Student: What surface does this nanobody cover on its target, an ANTAR domain-containing protein from Mycobacterium?

The target sequence is MRAVAAVVDSRAAIEQAKGVLMLVYGLTAERAFDVLVWRSQETNIKVRELAQRLLAELSAVDIPGPARETVDYLLLTLDERVT

The starting nanobody is QVQLVETGGGLVQAGGSLRLSCAASGRFLDLFSMAWFRQAPGTEREFVALIDFNGKINYADSVKGRFVISRDNDKNMAYLQMNSLKSEDTAIYYCGAAFLFIGSLSYLEDRIQYWGQGTQVTVSS

Structure prediction before any mutation:
Amino acid sequence: MRAVAAVVDSRAAIEQAKGVLMLVYGLTAERAFDVLVWRSQETNIKVRELAQRLLAELSAVDIPGPARETVDYLLLTLDERVT
Amino acid sequence: QVQLVETGGGLVQAGGSLRLSCAASGRFLDLFSMAWFRQAPGTEREFVALIDFNGKINYADSVKGRFVISRDNDKNMAYLQMNSLKSEDTAIYYCGAAFLFIGSLSYLEDRIQYWGQGTQVTVSS
């Protein structure tokens, strides 16, 4: 079964790409979307296609160890945090 | 498309002050990190100051304590206040903009997407 869900759900790709940009650049979701819009205007590639291309390339990106450890710690301690 | 225009250069006596301005036009200008570079005749262009899109500031060691970078996102301006000027500060000063720049200063110049025309600063003894 190919990634049919990923192809059908192009809006999910935009939200996933925004999440990456929010983490990497410290942006709000709205500003992360503006990043995709800016690239779309510069390249004449639709926002959803840019998001899909970004996500497809992420598997080749090495995450520095401290960042991985930070996210891992947060994930594993979410039940211990005050809301 | 972003355009940058520097103003404020000129001739000044050593020990004096100048304020350079960089007027930006275009879209999403607050998502650009803004930097000043300078180049004297016969030398490579060198980094002077950076204020990134988050407001974090960096200076070259040679200007730290004498130059102050700032920005006004409402007016789409970046500024370089230059105090205690020395003859070694004589150069053409360039404003540069890099979309979402974060990272090592050694990569900054390669990430600059838009440059102004430059403004001459001459410091006389």
């Amino acid at each position: 079964m190919r990634a049919v869900a990923a192809v059908v759900d192009s809006r999910a790709a935009i939200e996933q790409a925004k999440g990456v940009l929010m983490l990497v650049y410290g942006l709000t979701a709205e500003r992360a979307f503006d990043v995709l819009v800016w690239r779309s205007q510069e390249t004449n590639i639709k926002v959803r296609e840019l998001a899909q291309r970004l996500l497809a390339e992420l598997s080749a990106v090495d995450i520095p160890g401290p960042a991985r450890e930070t996210v891992d710690y947060l994930l594993l301690t979410l039940d211990e945090r005050v809301t | 498309q972003v355009q940058l225009v520097e103003t404020g250069g000129g001739l000044v006596q050593a020990g004096g002050s100048l304020r350079l301005s960089c007027a930006a036009s275009g879209r999403f200008l607050d998502l650009f990190s803004m930097a000043w570079f300078r180049q004297a005749p016969g030398t490579e262009r060198e980094f002077v100051a950076l204020i990134d899109f988050n407001g974090k500031i960096n200076y070259a060691d040679s200007v730290k304590g004498r130059f102050v970078i700032s920005r006004d996102n409402d007016k789409n301006m970046a500024y370089l206040q230059m105090n205690s000027l020395k003859s070694e500060d004589t150069a053409i000063y360039y404003c540069g903009a890099a979309f979402l720049f974060i990272g090592s200063l050694s990569y900054l110049e390669d990430r600059i997407q838009y440059w102004g025309q430059g403004t001459q600063v001459t410091v006389s003894s």

Tutor: A largely helical patch, where target Val24, Tyr25, Val35 and Trp38 offer nonpolar surface beside charged Arg31 and Asp34. Numbering is sequential along each chain, not by an antibody scheme. All structures and changes in binding here are computed, with no measurement to confirm them.

Student: What does Ile102Gly do in the binder's CDR3?

Tutor: Predicted affinity is about the same. Packing on target Val24 and Tyr25 disappears, but binder Leu31 and Asp30 gain contacts, perhaps compensating. The starting design remains the incumbent, our best so far.

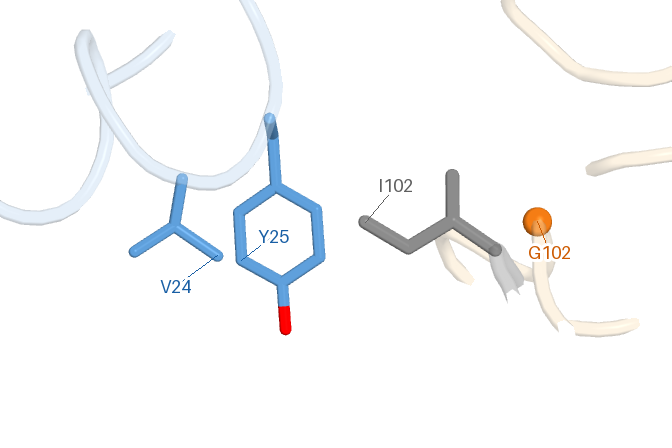
Ile102Gly beside target Val24 and Tyr25, with the old side chain gray, the new orange and target residues blue. These views use one predicted model apiece and draw its polar contacts as dashes; the description keeps to bonds found in a majority of the models.

Student: And Asp30Asn, Leu100Lys and Ile102Phe together?

Tutor: That variant ranks far worse, with no reliable pose. It removes the charge in Asp30's salt bridge to target Arg31 and puts one where Leu100 meets target Tyr25 and Val35. Either could hurt, as could the bulkier Phe102.

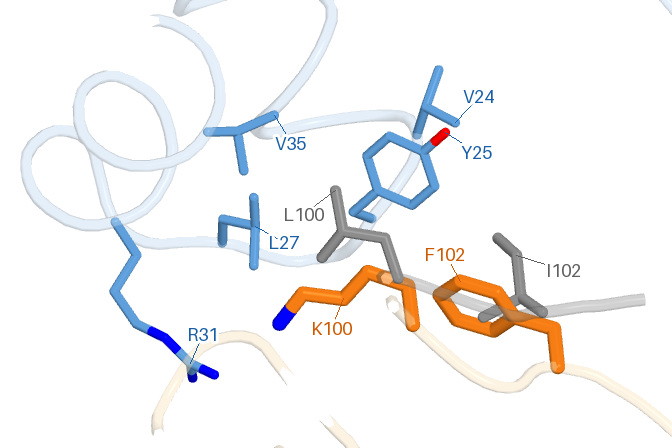
Leu100Lys and Ile102Phe with target Val24, Tyr25, Leu27, Arg31 and Val35.

Student: What about Phe99Trp, Gln113Pro and Tyr114Glu in CDR3?

Tutor: Predicted affinity is lower, and the binder's placement is uncertain. Phe99 lies against target Val35 and Trp38, where tryptophan may be too large, while Glu114 could repel target Glu42.

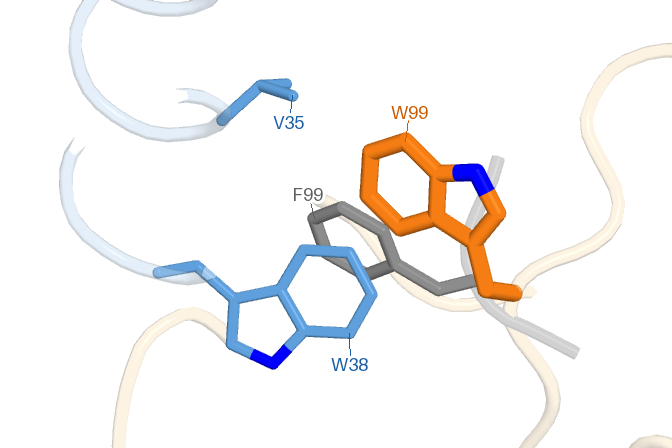
Phe99Trp with target Val35 and Trp38.

Student: How do Asp30Tyr, Ile102Trp and Tyr114Ile fare?

Tutor: They rank worse, without a dependable pose. Tyrosine cannot keep the salt bridge to target Arg31, and tryptophan may crowd target Val24 and Tyr25, but the causes cannot be separated.

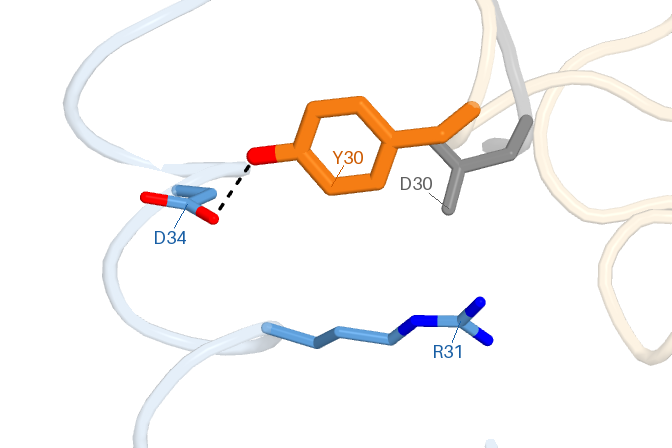
Asp30Tyr with target Arg31 and Asp34.

Student: What happens with Met34Ile in CDR1?

Tutor: Predicted affinity is higher, making this the incumbent. Neither side chain steadily touches the target, so contacts don't explain it. The stiffer, branched isoleucine might support the loop from within.

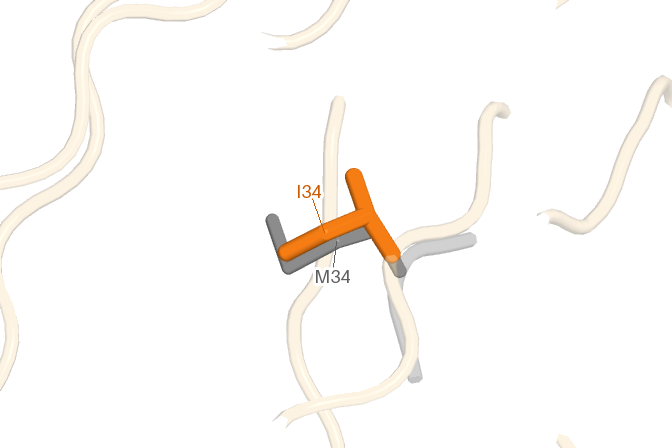
Met34Ile, with no target residue close enough to draw.

Student: Now Phe28Ile, Phe99Leu and Tyr107His?

Tutor: The variant ranks worse. Both smaller side chains still reach target Trp38, but binder position 28 loses target Asp34 and Val37, and 99 loses Val35. Binder Arg27's hydrogen bond to target Gln41 also goes, while position 107 stays off the interface.

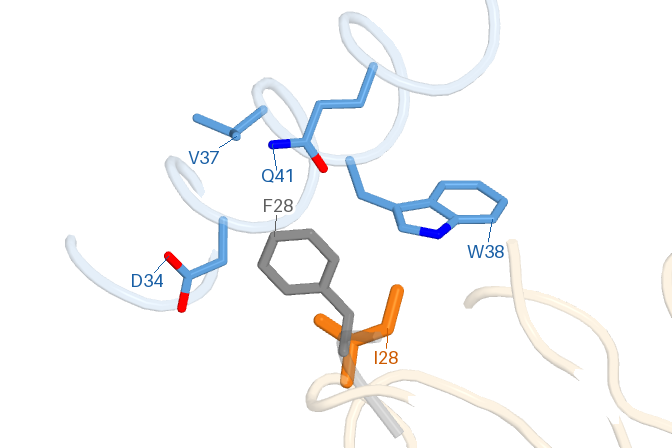
Phe28Ile with target Asp34, Val37, Trp38 and Gln41.

Student: And Phe28Ile alone?

Tutor: Predicted affinity is lower. The CDR1 ring spans target Asp34, Val37 and Trp38, whereas isoleucine only grazes Trp38. Lost packing is the likely cost.

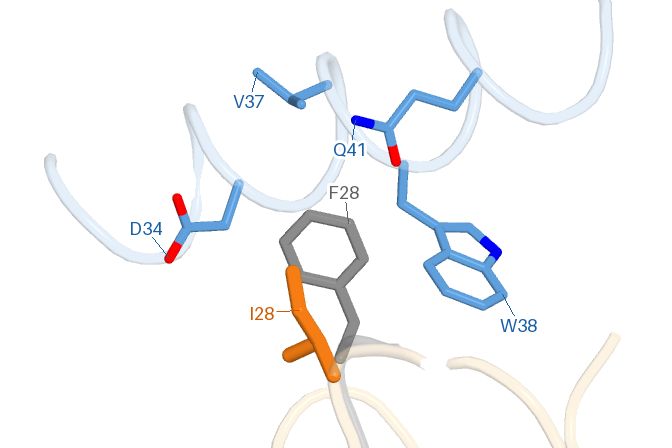
Phe28Ile alone, with target Asp34, Val37, Trp38 and Gln41.

Student: Suppose Phe28Ile comes with Ala98Arg and Phe99Leu?

Tutor: That ranks better and becomes the incumbent. Ile28 and Arg98 make no steady target contact, but Leu99 exchanges target Val35 for Arg39 while keeping Trp38. Binder Val2 and Arg27 also reach Trp38, and Phe53 gains a backbone hydrogen bond to target Arg31. Arg98 may help reshape the loops, though no variant tests it alone.

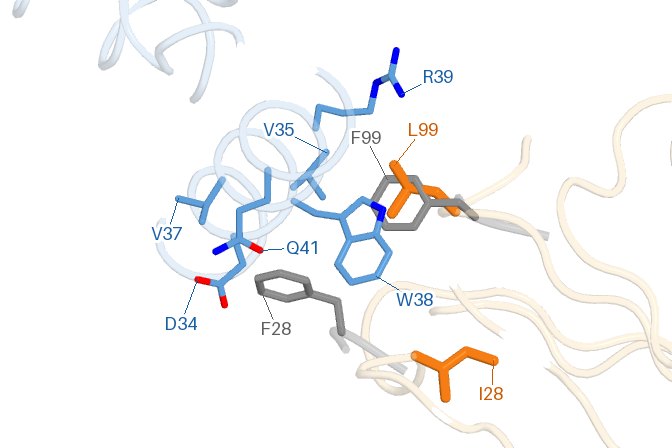
Phe99Leu and Phe28Ile with target Asp34, Val35, Val37, Trp38, Arg39 and Gln41.

Student: What do Arg27Ser, Leu29Ile and Glu109Ala do?

Tutor: Predicted affinity is higher, and all three carry forward. Serine gives up arginine's packing on target Trp38 and hydrogen bond to Gln41. However, binder Ile28 now settles against target Asp34 and Trp38, and Asp30 regains its salt bridge to target Arg31. Positions 29 and 109 make no steady contact, so the group may work by repositioning CDR1.

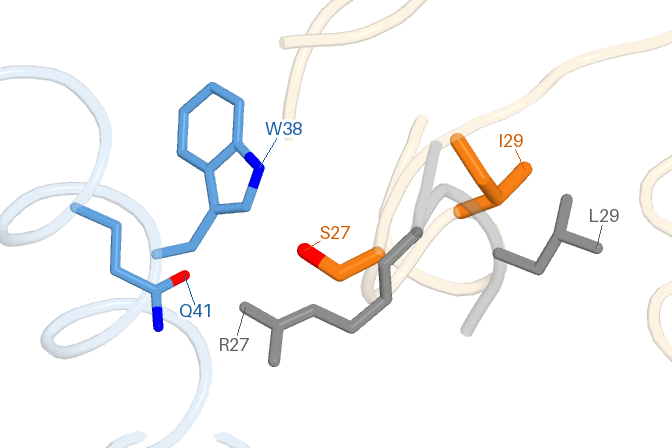
Arg27Ser and Leu29Ile with target Trp38 and Gln41.

Student: And Gln113Thr?

Tutor: The ranking is essentially unchanged, so the incumbent stays. Glutamine only brushes target Trp38 and threonine has no steady contact, suggesting this CDR3 position contributes little.

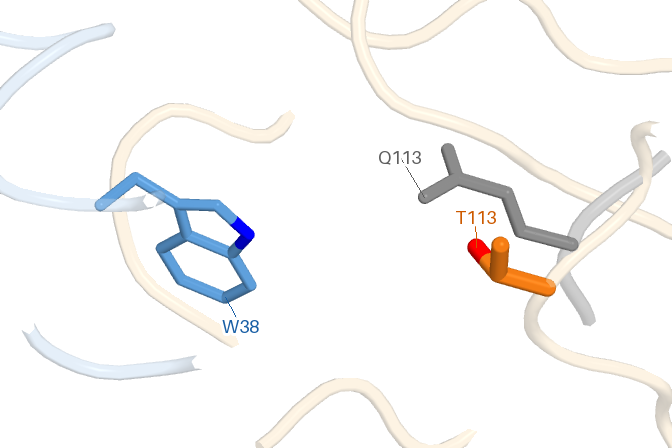
Gln113Thr with target Trp38.

Student: How about Ile28Val, Leu31Lys and Leu100Met?

Tutor: Predicted affinity is far lower, with no trustworthy pose. Binder Leu31 rests against target Arg31, so lysine may bring like charges together. The other substitutions could disturb packing on target Trp38 and on Tyr25, Leu27 and Val35.

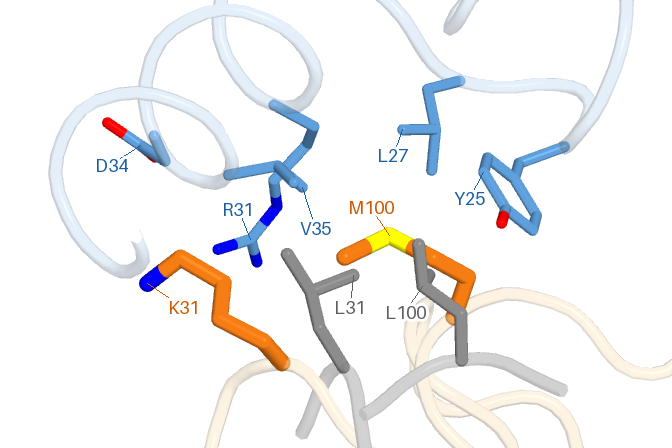
Leu100Met and Leu31Lys with target Tyr25, Leu27, Arg31, Asp34 and Val35.

Student: What of Leu31Ser, Phe53Leu and Phe101Leu?

Tutor: This ranks far worse, and no convincing pose emerges. All three shrink nonpolar side chains: Leu31 against target Arg31, CDR2's Phe53 against target Tyr25, and Phe101 at that ring's fringe. Too little packing may remain.

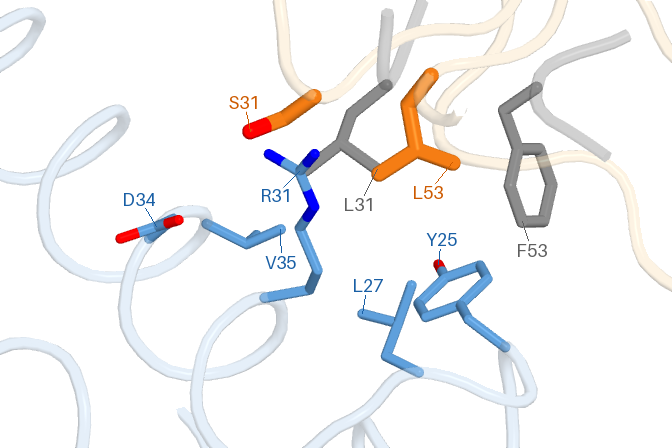
Leu31Ser and Phe53Leu with target Tyr25, Leu27, Arg31, Asp34 and Val35.

Student: And Ile28Leu, Asp30Ser and Phe32His, all in CDR1?

Tutor: They give lower predicted affinity. Leu28 loses hold of target Asp34 and Trp38, and Ser30 offers target Arg31 only a backbone hydrogen bond in place of a salt bridge. His32 still meets Trp38, with a more polar ring. New contacts elsewhere apparently don't compensate.

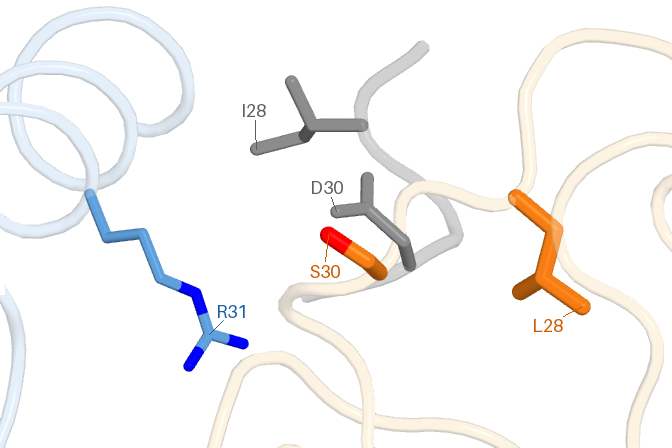
Ile28Leu and Asp30Ser near target Arg31, with the old binder laid onto the new pose.

Student: What about Ile28Phe, Ile29Leu and Asp110Glu?

Tutor: The combination ranks worse. The restored Phe28 finds no steady contact, and binder Leu31 shifts from target Arg31 to Asp34 and Val35. Positions 29 and 110 stay off the interface, so the ring's fit may depend on the surrounding loop.

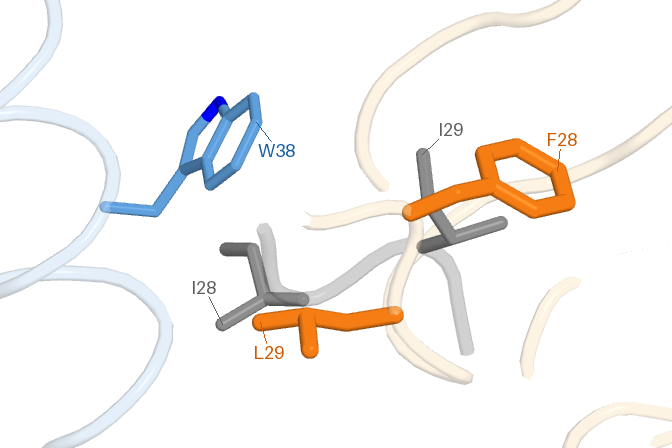
Ile28Phe and Ile29Leu near target Trp38, with the old binder laid onto the new pose.

Student: And Ile28Tyr by itself?

Tutor: Predicted affinity holds about level, and the incumbent stays. Tyrosine adds target Val37 to the packing on Asp34 and Trp38, but binder Asp30 trades its salt bridge to target Arg31 for a backbone hydrogen bond. These may cancel.

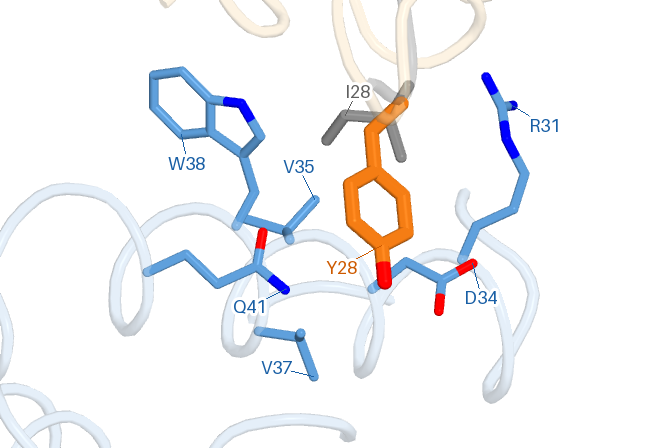
Ile28Tyr with target Arg31, Asp34, Val35, Val37, Trp38 and Gln41.

Student: How do Phe53Glu, Ile102Val and Tyr114Ile compare?

Tutor: They rank far worse, leaving the pose unresolved. A charge replaces the ring against target Tyr25, and isoleucine cannot make Tyr114's hydrogen bond to target Glu42. Since glycine is tolerated at 102 in the starting design, valine seems the least likely cause.

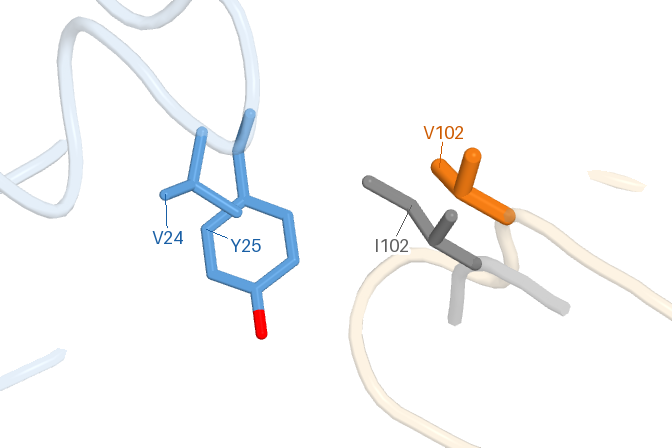
Ile102Val with target Val24 and Tyr25.

Student: What does Leu100Arg do?

Tutor: Predicted affinity is far lower from this one substitution, and no credible pose is found. Leucine nestles against target Tyr25, Leu27 and Val35, a nonpolar patch that probably cannot accommodate a long, charged side chain. The earlier lysine variant fits that reading.

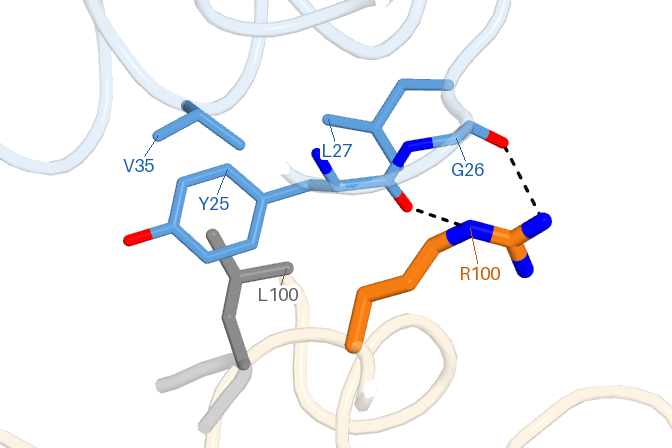
Leu100Arg with target Tyr25, Gly26, Leu27 and Val35.

Student: And Ser27Asn, Ile28Arg and Leu31Ser?

Tutor: That variant ranks far worse, with no reliable placement. Ser27 hardly touches the target, so the likelier costs are losing Ile28's nonpolar packing on target Asp34 and Trp38, and Leu31's on target Arg31.

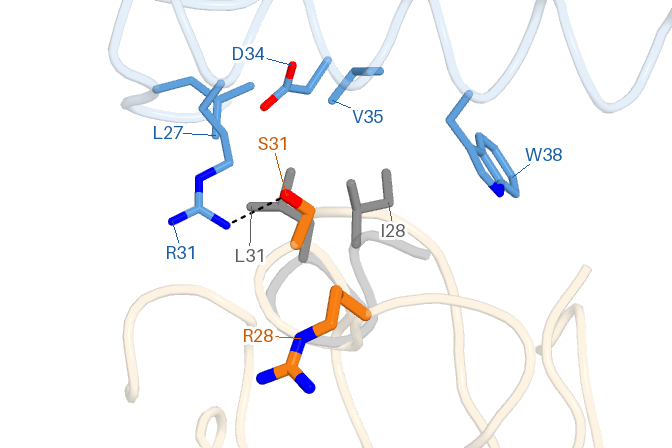
Ile28Arg and Leu31Ser with target Leu27, Arg31, Asp34, Val35 and Trp38.

Student: Which design is best overall?

Tutor: The one carrying Arg27Ser, Phe28Ile, Leu29Ile, Met34Ile, Ala98Arg, Phe99Leu and Glu109Ala. It ranks far better than the start, though its modelled interface is only moderately confident.

Its sequence is QVQLVETGGGLVQAGGSLRLSCAASGSIIDLFSIAWFRQAPGTEREFVALIDFNGKINYADSVKGRFVISRDNDKNMAYLQMNSLKSEDTAIYYCGARLLFIGSLSYLADRIQYWGQGTQVTVSS

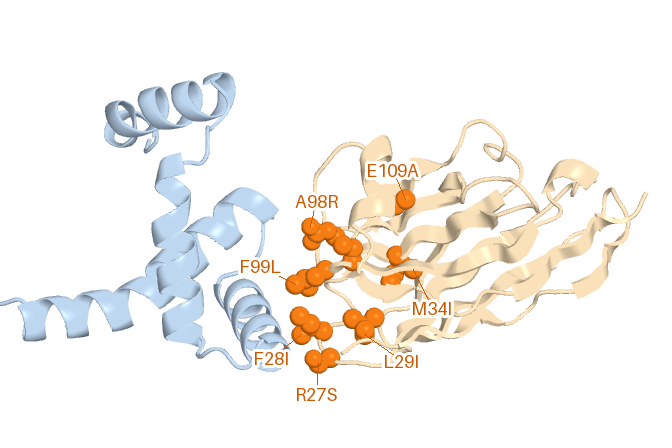
The whole final complex, with the target pale blue, the binder pale orange and side chains that differ from the start as orange spheres.

Student: So what does this target want from a binder?

Tutor: The predictions favor nonpolar cover over two areas. Binder Leu100 fits against target Tyr25, Leu27 and Val35, with aromatic Phe53 and the more dispensable Ile102 also on Tyr25. Around target Trp38 sit binder Ile28, Phe32, Leu99 and Tyr114, whose hydroxyl can bond to target Glu42. Position 28 takes isoleucine or tyrosine in the final loop setting. Target Arg31 appears to suit an acid at binder position 30 and leucine at 31.

The predictions also favor Ile34 in the binder, away from the interface. They argue most clearly against positive charge at 100 and, from combined substitutions only, against polar residues at 31 or 53 and losing the acid at 30.